Client: My target is a polymerase beta nucleotidyltransferase domain-containing protein from unclassified Elusimicrobiota, possibly just one domain of it: MEKEKQVENDYRDFVELLNKNDVKYLVLGAYSVIYYTNMPRETGDIDFWIEKTEDNAEKVVKAIKEFNGLEIEKKDLLEDKVIVFIGEKPNRIDIFNEQADLSFDEAYQRKKVGTFKGITTYFISEEDLYKLKKHFHREQDIKDIKRLKKNNNV

The starting design is an 80-residue minibinder: MEKIEGDTRAELAEKLIKEMGDSDKLTVEKAKPGDPEIEKATMTRLDVPNNPDGKDNKFEVELIDVNGNIEKRIVHQIKK

The predicted pose of the binder on its target:
Amino acid sequence: MEKEKQVENDYRDFVELLNKNDVKYLVLGAYSVIYYTNMPRETGDIDFWIEKTEDNAEKVVKAIKEFNGLEIEKKDLLEDKVIVFIGEKPNRIDIFNEQADLSFDEAYQRKKVGTFKGITTYFISEEDLYKLKKHFHREQDIKDIKRLKKNNNV
Amino acid sequence: MEKIEGDTRAELAEKLIKEMGDSDKLTVEKAKPGDPEIEKATMTRLDVPNNPDGKDNKFEVELIDVNGNIEKRIVHQIKK
């Protein structure tokens, strides 16, 4: 309980830094499911999808440096299909510069503006979340799809 | 390569990093039981030139699917 609040404080701090630096990002995965369902869902990480452009990569590098003091190279965020893990589960921040064959620009136009721990937060749309979950058909994705469908009928 | 989901890619990368340990290269066939799209995964540790504290561990993951298609991914494992 106290450790869960400390983990979410780290996530909140990272979201705040992303916003401070005007990063274009979308929260997806478990925390987006939690946002739409308002129901608890166990997870060991928070997932961010970032725009892959020179300007946004520069802003992400700055946010990471402010978060943990590490300066990664901008070019590393501009490579194809990049994953960045910051920390370890159950306290891990995951950053992706691509998500399947979806367009970030189109997904960002559909974004949902909400809050996470009192901080303005940009979430992947429910439509795009369904698309990602249906593509994978894993056991947890099936559970998440069921949760999302049930909540939409309410 | 058809559909590759980020959570699945993160889980695979995490497992490969753990299995690799201190090695510079790991190859695993049928790298993910229950993921029939991937036949072979090769992970290679890459140099990170400006990394004095060793906080950034960089890897290339090469995935070969059941149809022979090849996909490469870059993974950074950063210590807090």

Where do they meet?

Consultant: All structures and outcomes here are computed, not measured. The binder's fourth strand pairs with the target through backbone hydrogen bonds to target Lys81, Ile83, Phe85 and Gly87. Its first helix covers target Phe85 and Phe96 and forms salt bridges with target Lys89, Arg92 and Arg138. Each step is compared with the parent, the best design so far.

Client: Binder Val75, in the fourth strand, rests on target Phe85. How does Val75Ile look for binding?

Consultant: Poor; predicted binding deteriorates. Isoleucine still meets Phe85, but the binder shifts and loses packing against target Leu70, Lys81 and Ile86. The extra carbon may crowd a close fit.

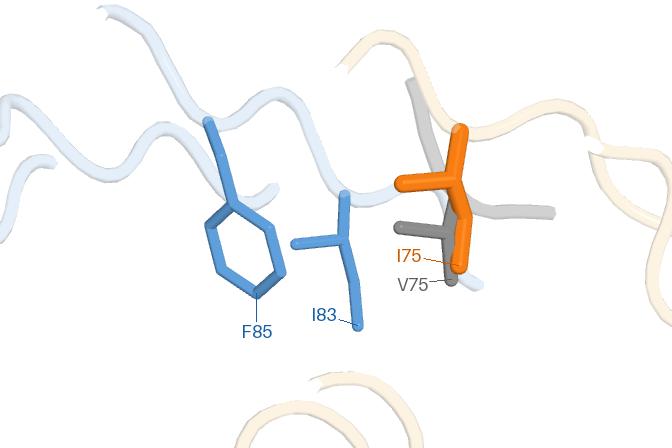
Val75Ile beside target Ile83 and Phe85, with the old side chain gray, the new one orange and target residues blue. Each close-up shows one of several predicted models, with close polar atoms joined by dashes; only those that persist from model to model count as bonds in the text.

Client: Binder Glu5, in a loop, lies near the like-charged target Asp141. Does Glu5Arg make the binder stick better?

Consultant: No, predicted binding stays roughly where it was, so the parent stands. Arginine removes that pairing and touches target Phe136, but binder Lys80 loses a hydrogen bond to the backbone of target Asn91. The effects may cancel.

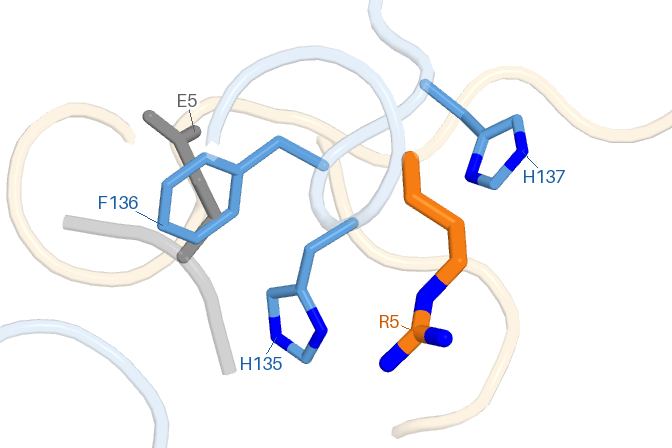
Glu5Arg near target His135, Phe136 and His137, with the old binder laid onto the new pose.

Client: Binder Ala10, in the first helix, sits against target Phe85 and Phe96. With Ala10Glu, would binding suffer?

Consultant: Yes, it is expected to. Glutamate keeps Phe96 but trades Phe85 for target Ile83, and the shifted binder loses its salt bridge to target Lys81. A longer, charged side chain probably suits this hydrophobic patch badly.

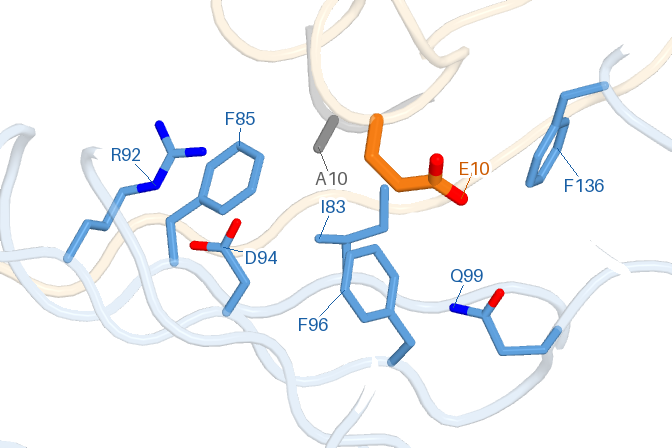
Ala10Glu among target residues including Ile83, Phe85 and Phe96.

Client: Binder His76, in the fourth strand, touches target Asp76 and Val84, while its backbone bonds to target Ile83 and Phe85. Where does His76Ala stand relative to the parent?

Consultant: Far behind in predicted binding. No reliable pose emerges, so there are no new contacts to describe. Alanine can make the same backbone bonds, which suggests the histidine side chain helps seat the strand.

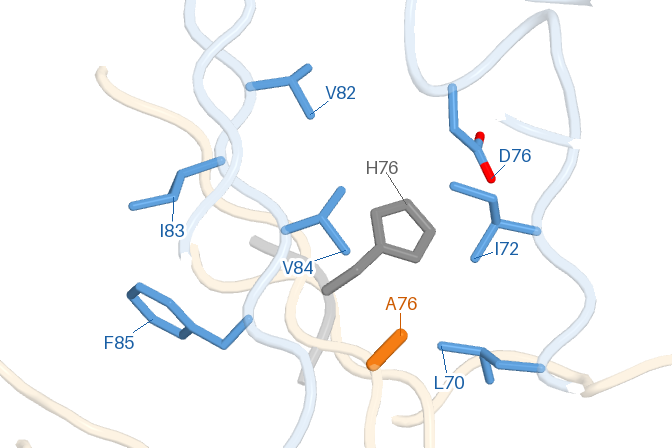
His76Ala with target residues including Ile72, Asp76 and Val84.

Client: How does His76Asp look, replacing that same histidine against target Asp76 and Val84?

Consultant: Very poor; computed binding deteriorates sharply, and again the binder cannot be placed with confidence. Both replacements remove the ring, a plausible shared cause, and aspartate may also repel target Asp76.

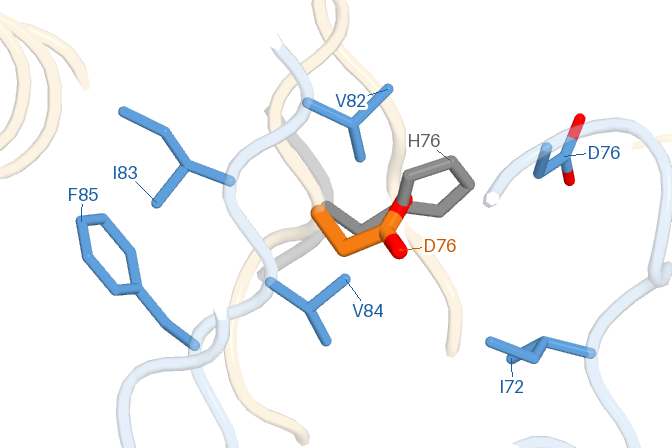
His76Asp laid onto the earlier design's pose, near target Ile72, Asp76 and Val84.

Client: Binder Lys3 is in a loop, with no lasting target contact. Does Lys3Glu make the binder stick better?

Consultant: Yes, predicted binding improves, and this becomes the parent. Glutamate has no consistent partner either. The pose moves and binder Glu71 loses its salt bridge to target Lys81, so the contacts do not explain the gain.

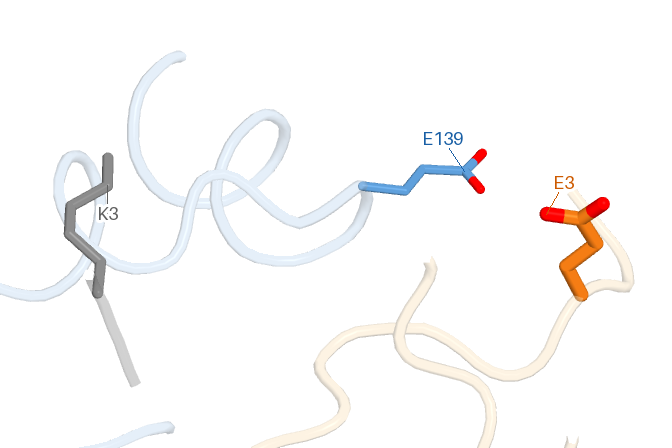
Lys3Glu and target Glu139, with the old binder laid onto the new pose.

Client: Binder Asp35 is another loop residue without a regular target partner. If Asp35Thr were made, would binding suffer?

Consultant: Yes, severely, in the prediction. Threonine also stays off the target, but the binder moves. Its Ala10 and Ala13 leave target Phe85, and Ala10 also leaves target Phe96. That loss may outweigh contacts gained with target His135 and Lys81, though why the edit causes it is unclear.

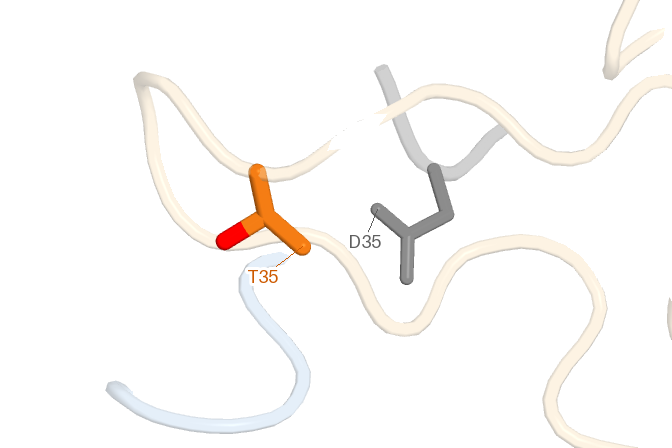
Asp35Thr with the old binder laid onto the new pose and no target residue close enough to draw.

Client: Binder Arg9, in the first helix, only grazes target Ile83. Where does Arg9Pro stand?

Consultant: Ahead of the parent in predicted binding, so it is carried forward. Proline lies against target Phe136, and in the adjusted pose binder Val75 reaches Ile83, though a salt bridge to target Glu79 goes. Proline often suits the start of a helix, and may stiffen it while offering a nonpolar surface.

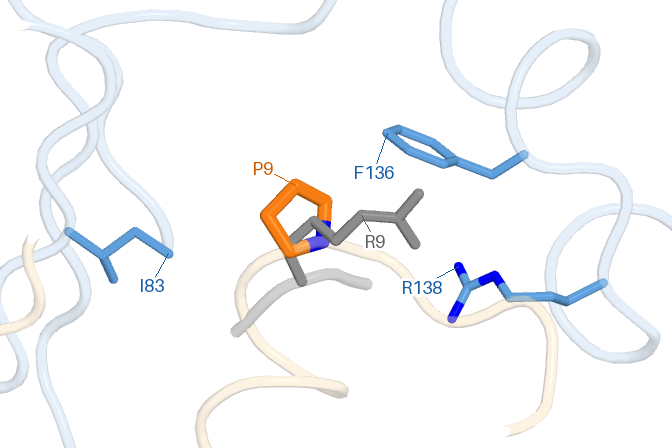
Arg9Pro with target Ile83, Phe136 and Arg138.

Client: Binder Arg73, in the fourth strand, lies along target Lys81. How does Arg73Phe look?

Consultant: Unremarkable, with modelled binding about unchanged, so it is not kept. The ring touches both Lys81 and target Ile83, and the salt bridge to target Glu79 returns. However, the pose shifts and binder Val75 leaves Ile83, perhaps making it an even trade.

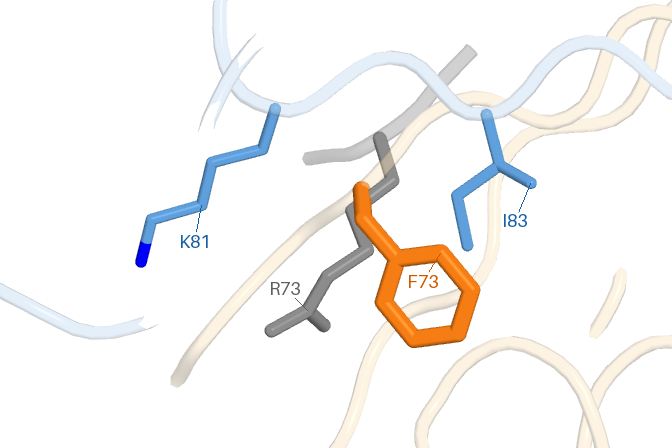
Arg73Phe beside target Lys81 and Ile83.

Client: Does Arg73Tyr, replacing the same arginine on target Lys81, make the binder stick better?

Consultant: Yes, computed binding improves, giving a new parent. Tyrosine also spans target Lys81 and Ile83, and as the binder resettles, its Ile78 meets target Ile86 and its Lys79 meets target Glu88. Since phenylalanine brings no gain, the hydroxyl may matter, although no specific partner for it appears.

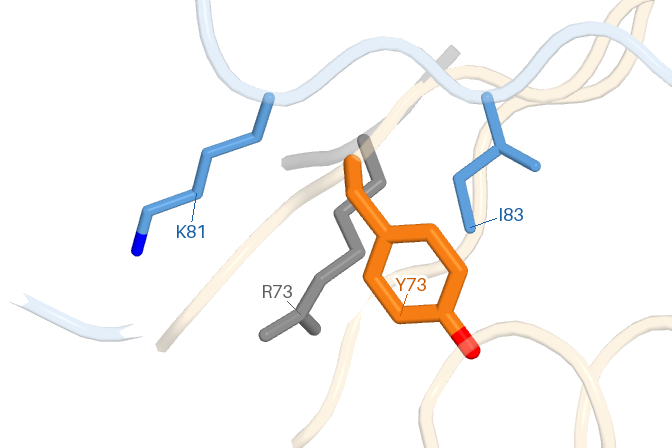
Arg73Tyr beside target Lys81 and Ile83.

Client: Binder Ala10 still sits on target Phe85 and Phe96. Would binding suffer with Ala10Trp?

Consultant: Yes, predicted binding weakens. Tryptophan keeps both and adds target Ile83 and Phe136, but binder Ala13 comes off Phe85 and binder Lys79 loses its salt bridge to target Glu88. The large ring seems to make its contacts at the expense of others.

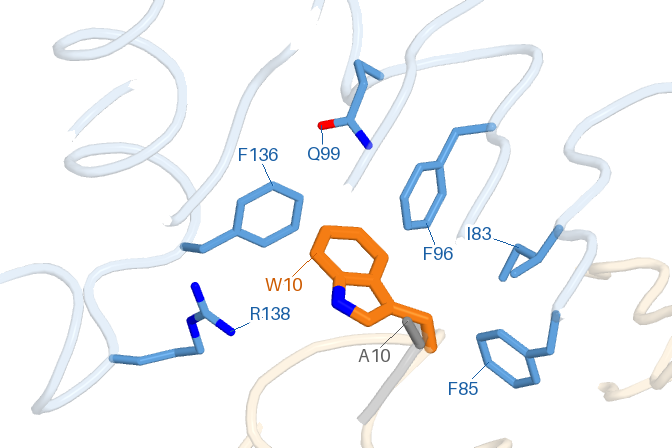
Ala10Trp among target residues including Ile83, Phe85, Phe96 and Phe136.

Client: Where does Val75Tyr stand, replacing the binder valine that rests on target Phe85?

Consultant: Far behind the parent, by prediction. Tyrosine meets target Ile83 instead, while binder Tyr73 loses Ile83 and the salt bridge to target Glu88 breaks. Together with Val75Ile, this suggests little room beyond a valine.

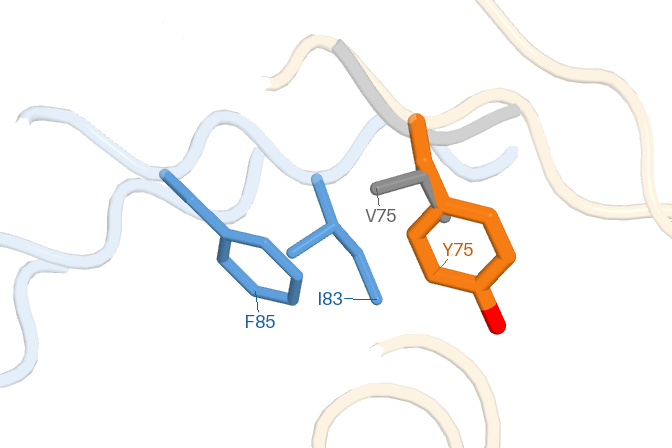
Val75Tyr beside target Ile83 and Phe85.

Client: Binder Thr27, in the first strand, makes no persistent contact with the target. How does Thr27Val look?

Consultant: Poor; expected binding deteriorates. Valine swaps a hydroxyl for a methyl and stays clear of the target too. The interface contacts offer no explanation.

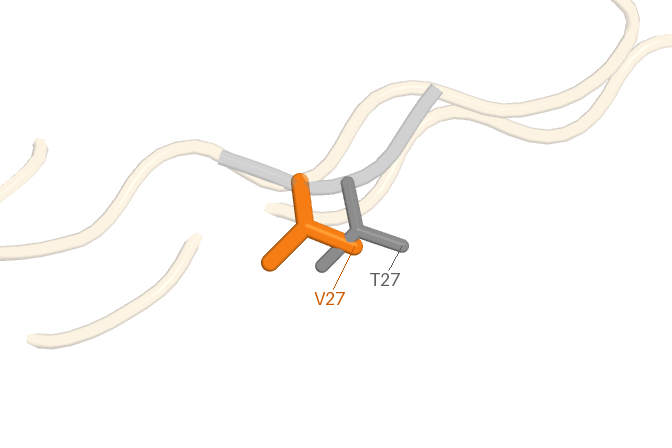
Thr27Val, with no target residue near enough to draw.

Client: Binder Asp7, in a loop, now just brushes target Phe136. Does Asp7Glu make the binder stick better?

Consultant: No, predicted binding stays about the same, and aspartate remains. Glutamate only skims target Phe136 and Arg138, probably too lightly to help, and binder Ala13 slips off target Phe85.

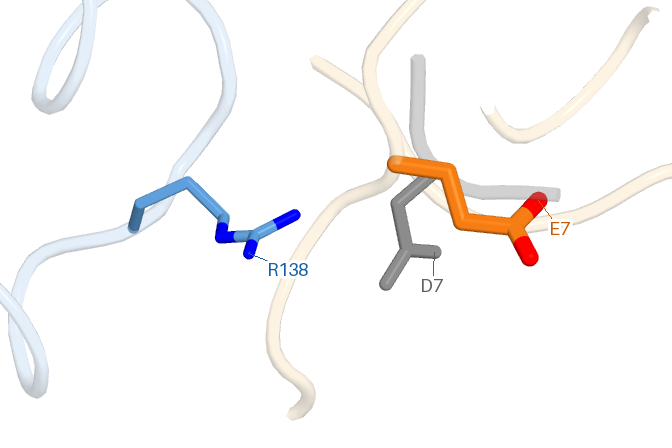
Asp7Glu near target Arg138.

Client: If Ala10Leu replaced the binder alanine over target Phe85 and Phe96, would binding suffer?

Consultant: Yes, the predicted loss is large. Leucine touches both rings, but binder Ala13 loses Phe85, and binder Glu14 moves near the like-charged target Asp45. All three replacements are bigger than alanine, so the helix probably needs a close approach here. Size alone does not set the penalty, since tryptophan costs less.

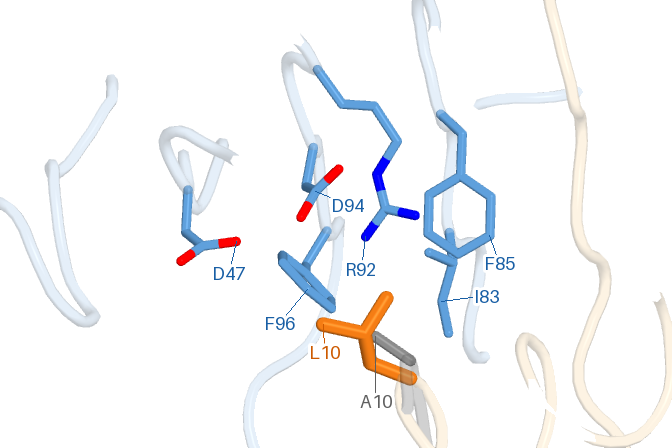
Ala10Leu among target residues including Phe85, Arg92 and Phe96.

Client: Binder Ile78, in the fourth strand, nestles against target Leu70, Val84 and Ile86, with backbone bonds to target Phe85 and Gly87. Where does Ile78Leu stand?

Consultant: Level with the parent in modelled binding, so isoleucine stays. Leucine loses Ile86 but keeps the rest, and binder Lys55 and Lys80 gain contacts with target Leu70 and Asn68, respectively. The spot appears to accept either hydrophobic shape.

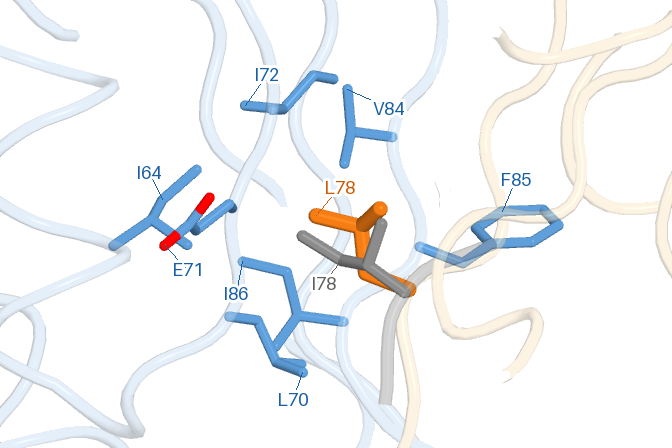
Ile78Leu with target residues including Leu70, Val84 and Ile86.

Client: Binder Ala13, in the first helix, touches target Phe85. How does Ala13Phe look?

Consultant: Very poor; predicted binding falls steeply. The ring meets target Ile83 instead and the pose shifts, parting binder Tyr73 from Ile83 and binder Ile78 from target Ile86. There is probably no room for a ring where the methyl sits.

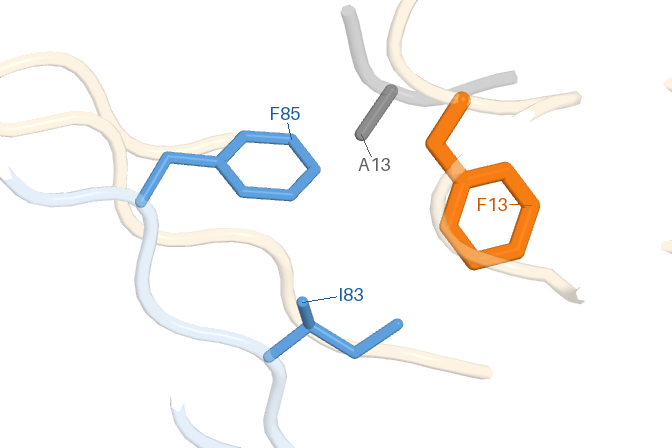
Ala13Phe beside target Ile83 and Phe85.

Client: Which design comes out best overall?

Consultant: The one carrying Lys3Glu, Arg9Pro and Arg73Tyr. Its predicted binding is far better than the starting design's, and its interface is modelled with confidence. Its sequence is: MEEIEGDTPAELAEKLIKEMGDSDKLTVEKAKPGDPEIEKATMTRLDVPNNPDGKDNKFEVELIDVNGNIEKYIVHQIKK

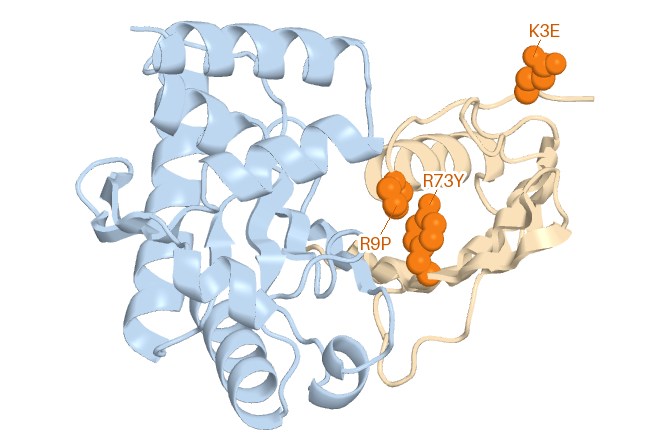
The whole final complex, with the target pale blue, the binder pale orange and the side chains that differ from the start as orange spheres.

Client: What does this target want from a binder?

Consultant: The predictions favor a strand paired along target Lys81 to Gly87, with a helix lying close over target Phe85 and Phe96. On the binder strand, they favor Tyr73 across target Lys81 and Ile83, a compact Val75 on Phe85, His76 against target Asp76 and Val84, and isoleucine or leucine at 78 against target Leu70 and Val84.

On the binder helix, they favor Pro9 against target Phe136 and small alanines at 10 and 13. Binder Glu11 and Glu14 complement target Arg138, Lys89 and Arg92, though no edit tests them. Away from the interface, binder Glu3, Thr27 and Asp35 are preferred for unclear reasons.

They argue against replacing binder His76 with a small or acidic residue, and against adding bulk at binder positions 10, 13 and 75. Around target Phe85, every larger side chain tried weakens predicted binding, even when it touches more of the target.